Client: The target is a DUF3253 domain-containing protein from Cyclobacteriaceae.
Target sequence: MSISIPSDHPHILADAIMEMCRVKKGESFCPSEVVKWIYPESWYHFMEEVTTEMMKLYQSGKIEVTQNHLPIPMEGIPKGEVRIKAKF
Starting binder sequence: SEEEERERIEKAEELFEQLKGLDEGQYDEAEELAEELEEFLEGQGLSEEKAEQIARVFMVIARILFSGHEEDAEEVLEAMKEQLQ

Backbone model:
Amino acid sequence: MSISIPSDHPHILADAIMEMCRVKKGESFCPSEVVKWIYPESWYHFMEEVTTEMMKLYQSGKIEVTQNHLPIPMEGIPKGEVRIKAKF
Amino acid sequence: SEEEERERIEKAEELFEQLKGLDEGQYDEAEELAEELEEFLEGQGLSEEKAEQIARVFMVIARILFSGHEEDAEEVLEAMKEQLQ
């Protein structure tokens, strides 16, 4: 299968987020860093998808997500840059 | 060169097969395979930064495999191989 949008493979970006959590060891990162790992030439096409997977992980308690150092709402799509980090 | 590109692809596929032989949660063993890939790529002249970035994608593949999603892991492997061309 050629490289495509990961809508048929729902776990790719979720596992990429969790792996970056492992690598960063508690330091924060933004969702764009995750998609740039896998799709460096086309990462902007996957920003909606990685944000969706981020929200699922956040809502399930697997990660922390902040904006301006404050937790974002559990519902809705955040506007602007957010930071992800591992939940201890 | 085209030969070096083919060698990078073959190495990635070889290590992916070894990765499939690991049990769920064997992250230290997966990291050893990632280091082997990283060292191979540096030996072919890839920068430390690029080789490390590929090794991180390899570890994403490992996490997906440990979650039981082999088709997703194969998709990421193809994405990784495109970065090796």
């Amino acid at each position: 299968m050629s490289i495509s949008i990961p809508s048929d493979h729902p776990h790719i970006l979720a596992d990429a987020i969790m792996e970056m959590c492992r690598v960063k060891k508690g330091e924060s990162f933004c969702p764009s860093e995750v998609v740039k790992w896998i799709y460096p030439e086309s990462w902007y096409h996957f920003m909606e998808e990685v944000t969706t997977e981020m929200m699922k992980l956040y809502q399930s308690g697997k990660i922390e997500v902040t904006q301006n150092h404050l937790p974002i709402p559990m519902e809705g799509i955040p506007k602007g840059e957010v930071r992800i980090k591992a939940k201890f | 060169s085209e030969e070096e590109e083919r060698e990078r692809i073959e190495k990635a596929e070889e290590l992916f097969e070894q990765l499939k032989g690991l049990d769920e949660g064997q992250y230290d063993e997966a990291e050893e395979l990632a280091e082997e890939l990283e060292e191979f790529l540096e030996g072919q002249g890839l920068s430390e930064e690029k080789a490390e970035q590929i090794a991180r994608v390899f570890m994403v593949i490992a996490r997906i495999l440990f979650s039981g999603h082999e088709e997703d892991a194969e998709e990421v492997l193809e994405a990784m191989k495109e970065q090796l061309q």
The structures and binding outcomes we discuss are all computed from predicted complexes, not measured in a laboratory. Start with M59Y + R63H + H69N. Met59 and Arg63 sit on helix 3 of the binder: Met59 rests against the target's Glu19, while Arg63 forms a salt bridge with Glu19 and also touches Asp15 and Met18. His69, in a loop, hydrogen-bonds to the target's His11. What happens?

Consultant: The combination is expected to hurt, by a large margin, so the parent sequence stays as it is. The model finds no dependable placement for this variant, so its new contacts can't be read. Losing Arg63's full positive charge opposite Glu19 may contribute, but three changes came together and none can be singled out.

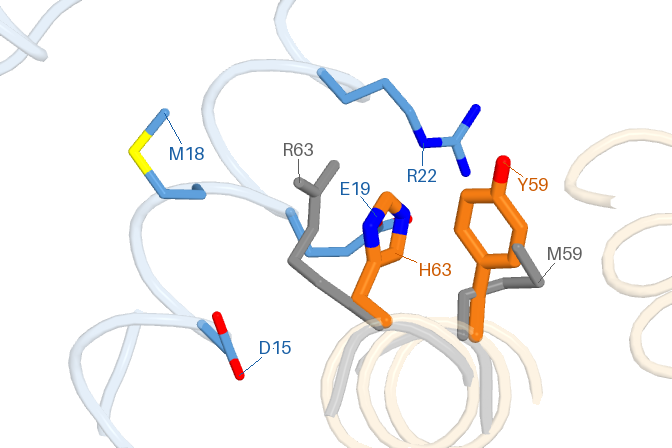
M59Y and R63H laid onto the earlier design's pose, with old side chains gray, new ones orange and target residues Asp15, Met18, Glu19 and Arg22 blue. These views use one predicted model apiece and draw its polar contacts as dashes; the text follows the consensus of the predictions, so the two can differ.

Client: Next is E75Q. Glu75 is on helix 4 of the binder, against the target's His9 and Ile12. Does its charge matter?

Consultant: Apparently not much: predicted affinity is about unchanged, and the parent sequence keeps Glu75. Gln75 still touches Ile12 but gives up His9. Glu75 makes no salt bridge in the parent sequence, which probably explains why neutralizing it costs so little.

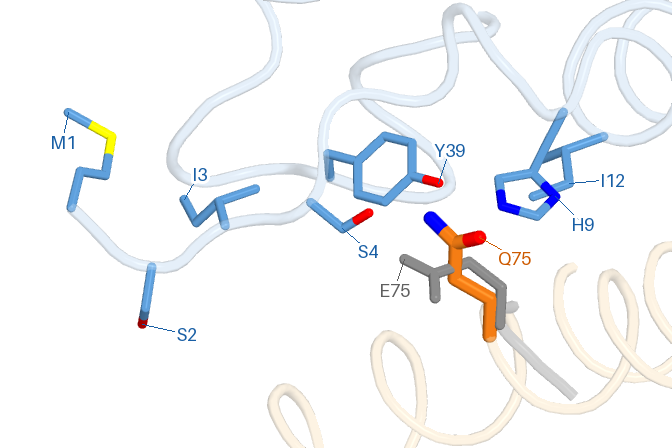
E75Q in close-up, with target residues Met1 to Ser4, His9, Ile12 and Tyr39.

Client: What about V57K? Val57 lies on helix 3 and packs against the target's Trp37.

Consultant: Predicted affinity decreases sharply, and the change is dropped. No trustworthy pose emerges, so there are no new contacts to describe. Since this is a single change, the loss belongs to it. A likely reason is that lysine puts a charge where a small nonpolar side chain had met a largely nonpolar surface.

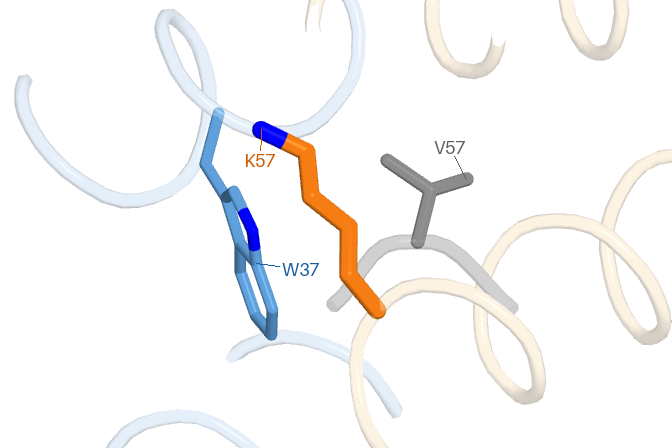
V57K in close-up, beside the target's Trp37.

Client: Now R56M + M59W + E75A. Arg56, on helix 3, touches the target's Val23 and Trp37 but sits near Arg22, which carries the same charge. Met59 touches Glu19, and Glu75 touches His9 and Ile12.

Consultant: This variant is expected to hurt badly, and the parent sequence is kept. Again the predicted pose is too uncertain to read. Removing the like charge near Arg22 looks sensible on paper, but any benefit is hidden here. Bulky tryptophan at 59 may fit poorly, though the variant can't separate that from the other two changes.

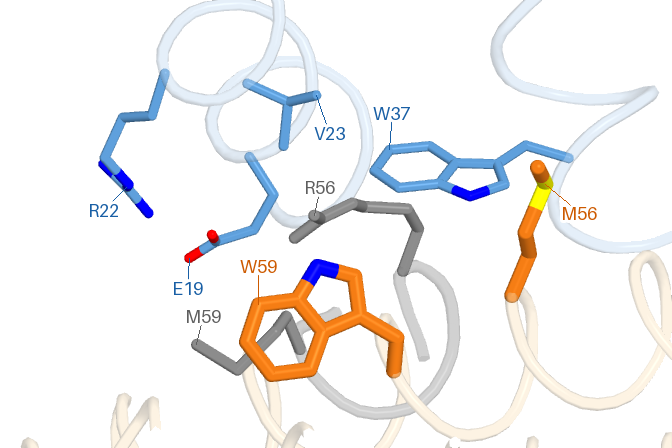
R56M and M59W in close-up, with target residues Glu19, Arg22, Val23 and Trp37.

Client: Back to position 75 alone, with E75F. The same Glu75 contacts, His9 and Ile12, are at stake, but now the replacement is large and aromatic.

Consultant: The prediction barely moves, so Glu75 stays in the parent sequence. Phe75 keeps both contacts. Elsewhere, the binder's Ser67 gains a hydrogen bond to the target's Asp15, and Asp72 gains hydrogen bonds to His11, both its side chain and its backbone. The contacts don't explain why these additions bring no overall gain.

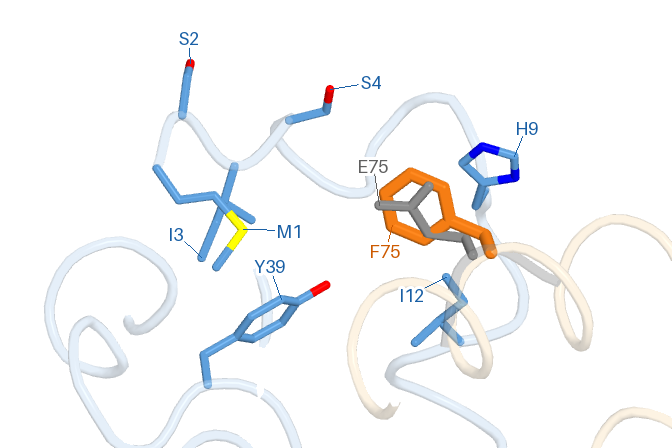
E75F in close-up, with target residues Met1 to Ser4, His9, Ile12 and Tyr39.

Client: Consider Q53R. Gln53, on helix 3, hydrogen-bonds to the backbone of the target's Trp37. Is that bond worth keeping?

Consultant: It seems expendable: the change is expected to help, and Q53R joins the parent sequence. Arg53 gives up the hydrogen bond and packs against Trp37 instead. The likely reason is that arginine's longer side chain can lie against the large aromatic one, a contact that outweighs the lost bond in the prediction.

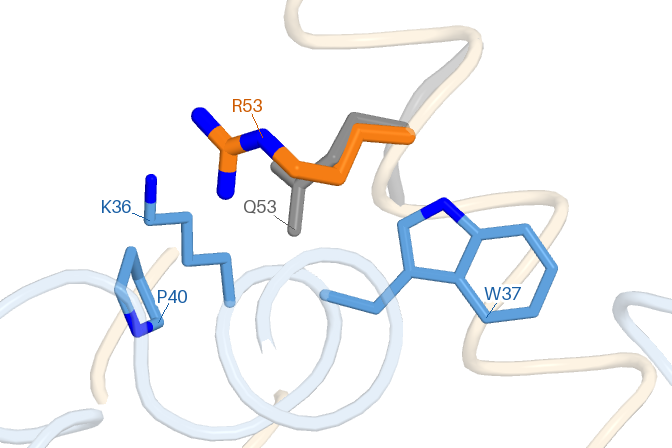
Q53R in close-up, with target residues Lys36, Trp37 and Pro40.

Client: On that updated parent sequence, try V60Y + R63N + H69Q. Val60, on helix 3, touches the target's Ala16, Glu19 and Trp37. Arg63 has its salt bridge to Glu19, and His69 its hydrogen bond to His11.

Consultant: Predicted affinity drops heavily, and none of the three is adopted. The model can't place the variant with confidence. Asn63 is uncharged and can't form the salt bridge, while Tyr60 is much larger than valine. Either could plausibly contribute, but the blame can't be divided.

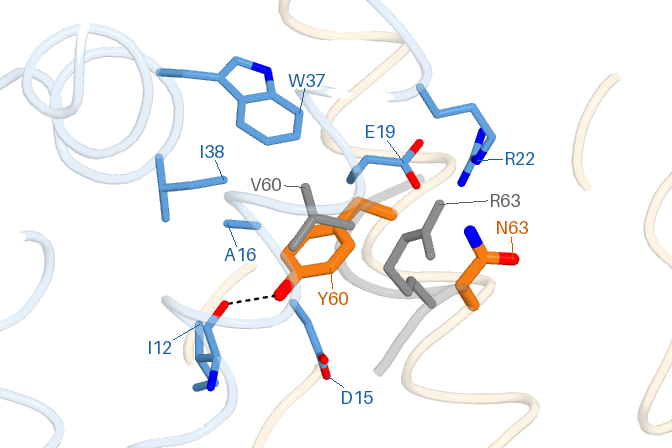
V60Y and R63N in close-up, with target residues Ile12, Asp15, Ala16, Glu19, Arg22, Trp37 and Ile38.

Client: R56F + E75F comes next. Arg56 still touches Val23 and Trp37 while facing the like charge of the target's Arg22. Glu75 still touches His9 and Ile12.

Consultant: The pair is expected to help, and both changes enter the parent sequence. Phe56 now reaches Ala16, Glu19, Met20, Trp37 and Ile38 on the target, while Phe75 touches Ile12. Val57 shifts from Trp37 to Ile38, and Val60 lets go of Trp37. Replacing a charge near Arg22 with a large nonpolar ring probably suits this surface. E75F alone made little difference earlier, which points toward position 56, though R56F isn't tested by itself.

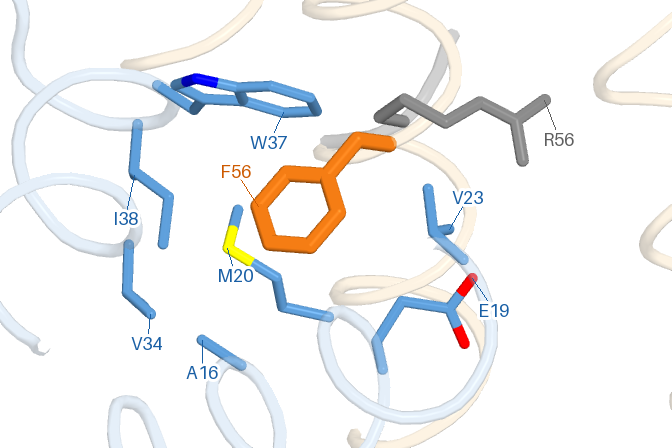
R56F in close-up, with target residues Ala16, Glu19, Met20, Val23, Val34, Trp37 and Ile38.

Client: Could something smaller do the job at 56? The variant is F56V + A79L. Phe56 has the five contacts you just listed, and Ala79, on helix 4, touches the target's Tyr39.

Consultant: It is expected to hurt severely, so Phe56 and Ala79 remain. Val56 keeps only Trp37, whereas Leu79 still touches Tyr39. Val60 picks up Ile38, but Gln83 loses its hydrogen bond to the backbone of Ile38. Valine is probably too small to cover what phenylalanine covered, although A79L may share in the loss.

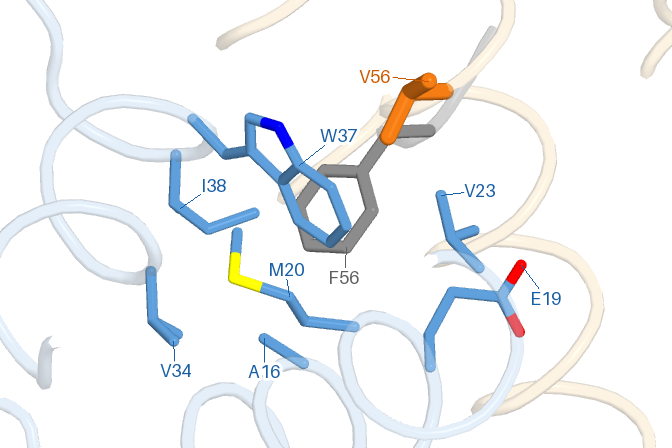
F56V in close-up, with target residues Ala16, Glu19, Met20, Val23, Val34, Trp37 and Ile38.

Client: What about V57K + R63E? Val57 now touches the target's Ile38, and Arg63 still holds its salt bridge to Glu19, with contacts to Asp15 and Met18.

Consultant: A large predicted loss follows, and the parent sequence is unchanged. Lys57 does touch Ile38 and hydrogen-bonds to its backbone, yet that doesn't rescue the variant. Glu63 faces Asp15 and Glu19, both of the same charge, so attraction probably becomes repulsion. Gln83 also loses its hydrogen bonds to the backbones of Trp37 and Ile38, and Ala79 leaves Tyr39, while the binder's Glu52 gains contact with Trp37. V57K did badly alone on an earlier parent, so both changes are suspect.

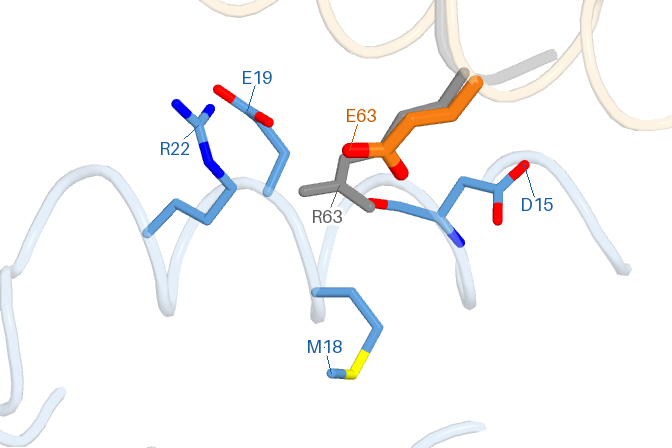
R63E in close-up, with target residues Asp15, Met18, Glu19 and Arg22.

Client: Then E31M + I64L + V76A. Glu31, on helix 2, forms a salt bridge with the target's Arg22. Ile64, on helix 3, touches Ile12 and Asp15, and Val76, on helix 4, touches Ile12.

Consultant: Predicted affinity increases, and all three changes are carried forward. Met31 rests against Arg22 without the salt bridge, Leu64 adds His11 to its contacts, and Ala76 keeps Ile12. Glu52 also gains contact with Trp37. The added nonpolar contact from Leu64 may help, but the variant doesn't show which change matters most.

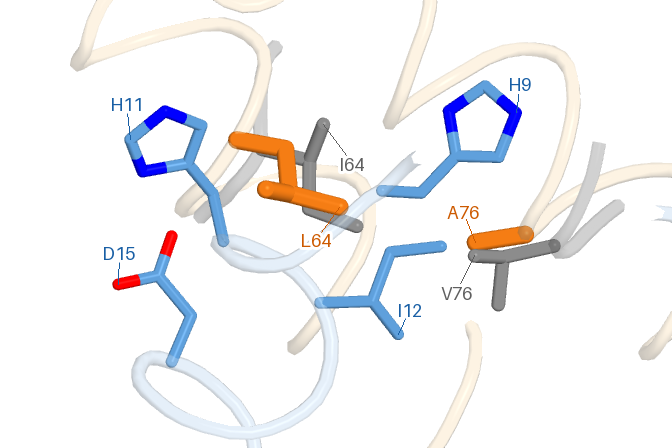
I64L and V76A in close-up, with target residues His9, His11, Ile12 and Asp15.

Client: Now Q83M. Gln83, on helix 4, hydrogen-bonds to the backbones of the target's Trp37 and Ile38 and touches Pro40.

Consultant: This one is expected to hurt, and Gln83 stays. Met83 has no lasting contact with the target. Glu49 gains Trp37, Arg53 gains Pro40 and Phe56 gains Val23, but Val57 loses Ile38, Asp72 loses Ile12 and Ala79 loses Tyr39. The likely cause is that methionine's side chain can't replace glutamine's hydrogen bonds.

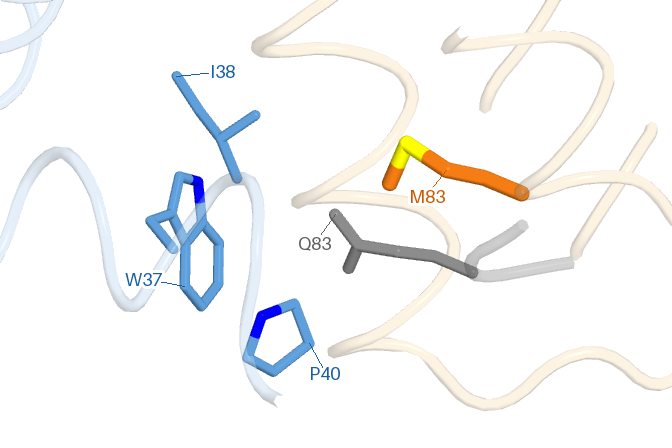
Q83M in close-up, with target residues Trp37, Ile38 and Pro40.

Client: How about D72N? Asp72, on helix 4, hydrogen-bonds to the target's His9 and to the backbone of His11, and also packs against His9, His11 and Ile12.

Consultant: Predicted affinity falls steeply, and Asp72 is retained. The binder settles in a different pose, where Asn72 has no stable contact with the target. Asparagine is close in size and can still hydrogen-bond, so the missing negative charge is the likeliest culprit.

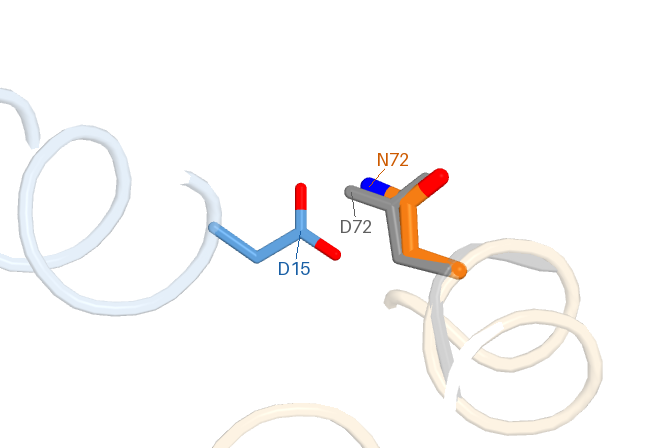
D72N, with the old binder laid onto the new pose, near the target's Asp15.

Client: And D72T, which puts the same Asp72 contacts at risk with a smaller, uncharged side chain?

Consultant: It is expected to hurt just as seriously, leaving the parent sequence alone. The pose changes here too, and Thr72 only brushes the target's Asp15. Threonine also lacks the negative charge, so this fits the same inference.

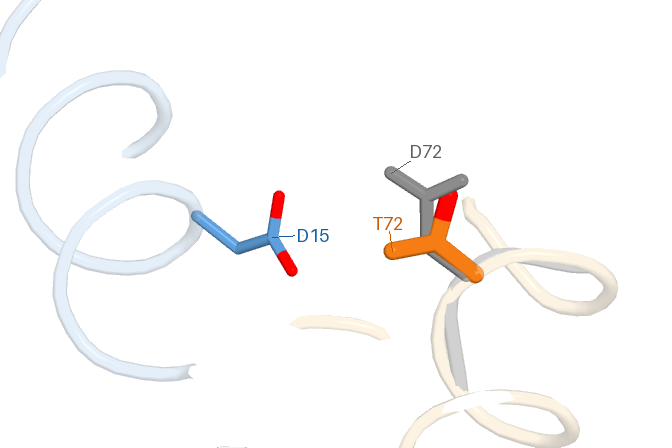
D72T, with the old binder laid onto the new pose, near the target's Asp15.

Client: Next, E52D + R53A + Q83R. Glu52 and Arg53, on helix 3, both touch the target's Trp37. Gln83 holds the backbones of Trp37 and Ile38 and touches Pro40.

Consultant: The variant is predicted to bind less well, and none of it is kept. Asp52 has only a marginal contact with Trp37, while Ala53 still touches it. Arg83 keeps Pro40 and the bond to Trp37's backbone but loses the one to Ile38's. His69 gains a hydrogen bond to His11, and Ala79 loses Tyr39. Shorter side chains beside Trp37 and the lost bond may all contribute, with no way to rank them.

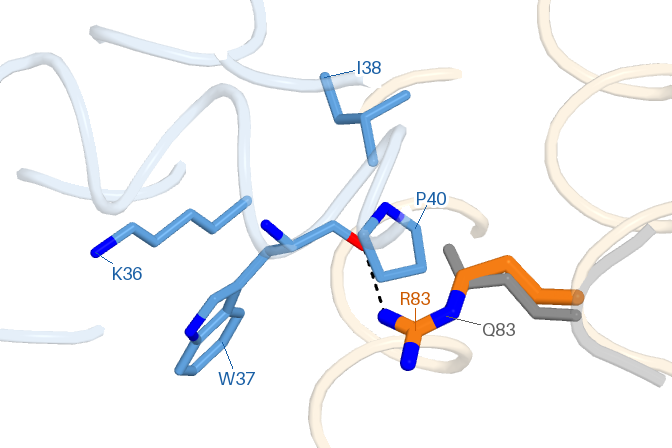
Q83R in close-up, with target residues Lys36, Trp37, Ile38 and Pro40.

Client: R53K + F75I, then. Arg53 touches the target's Trp37, and Phe75 touches His9 and Ile12.

Consultant: Little changes in the prediction, so the parent sequence keeps Arg53 and Phe75. Lys53 still meets Trp37, and Ile75 still meets His9 and Ile12. Each replacement resembles the original, long and positive at 53, nonpolar at 75, which probably explains the tie.

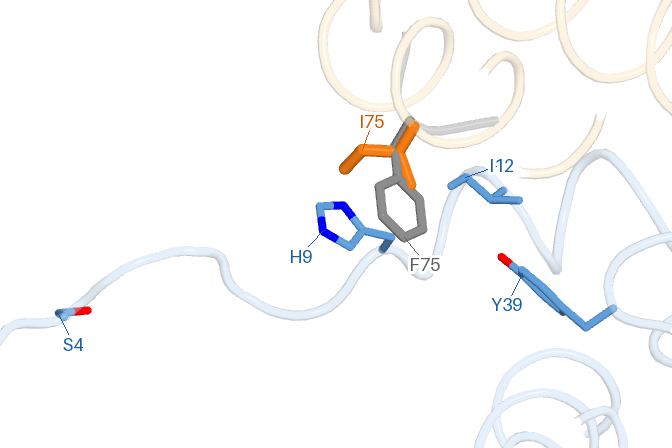
F75I in close-up, with target residues Ser4, His9, Ile12 and Tyr39.

Client: Try E52Q + F56L + A76E. Glu52 touches the target's Trp37, Phe56 spans Ala16, Glu19, Met20, Trp37 and Ile38, and Ala76 touches Ile12.

Consultant: Predicted affinity decreases greatly, and the parent sequence stands. No reliable pose is found. Leu56 lacks the aromatic ring, and Glu76 brings a charge toward nonpolar Ile12. Both are plausible problems, but the variant can't tell them apart.

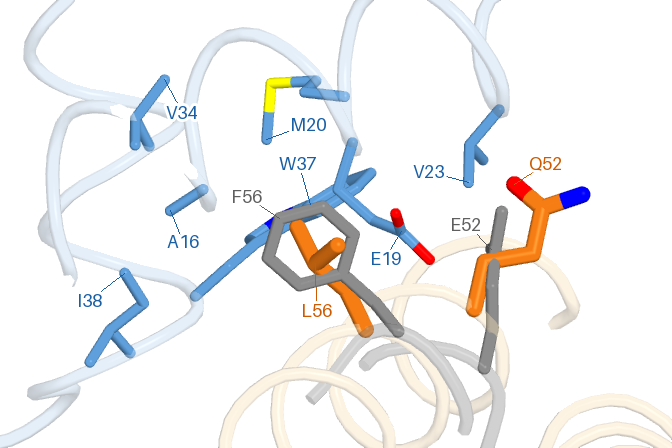
E52Q and F56L in close-up, with target residues Ala16, Glu19, Met20, Val23, Val34, Trp37 and Ile38.

Client: Which sequence is best overall, then?

Consultant: It is the parent sequence carrying E31M + Q53R + R56F + I64L + E75F + V76A, with a predicted affinity far above the start.
Final binder sequence: SEEEERERIEKAEELFEQLKGLDEGQYDEAMELAEELEEFLEGQGLSEEKAERIAFVFMVIARLLFSGHEEDAEFALEAMKEQLQ

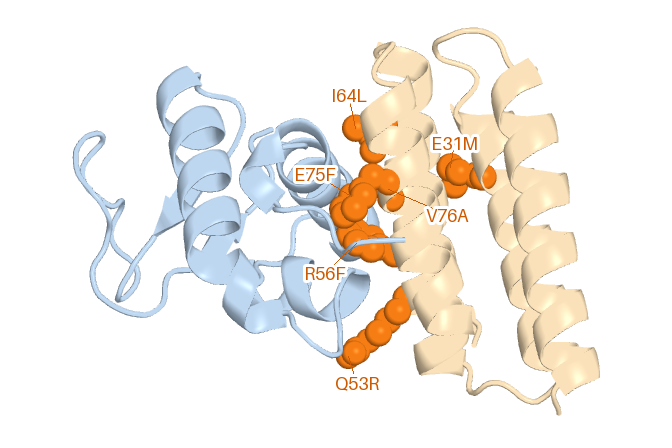
The whole final complex, with the target pale blue, the binder pale orange and the side chains that differ from the start shown as orange spheres.

Client: What does this target want from a binder?

Consultant: The predictions favor a nonpolar helix 3 face with a few well-placed polar anchors. Position 56 favors phenylalanine, which spans Ala16 to Ile38; smaller valine and leucine appear only in losing combinations. Position 57 favors valine, and lysine should be avoided. At 53, a long, positive side chain against Trp37 looks good, and arginine and lysine seem interchangeable.

Asp72 is the clearest polar anchor, because both uncharged replacements lose badly and shift the pose. Gln83 is worth keeping for its hydrogen bonds to the target's backbone. Arg63 probably matters for its salt bridge to Glu19, although every change there came with others. The same doubt covers Met59, Val60 and His69, which are best left alone.

Position 75 is forgiving: glutamine and phenylalanine perform much like glutamate, and isoleucine much like phenylalanine. Met31, Leu64 and Ala76 are favored as a set, not individually proven.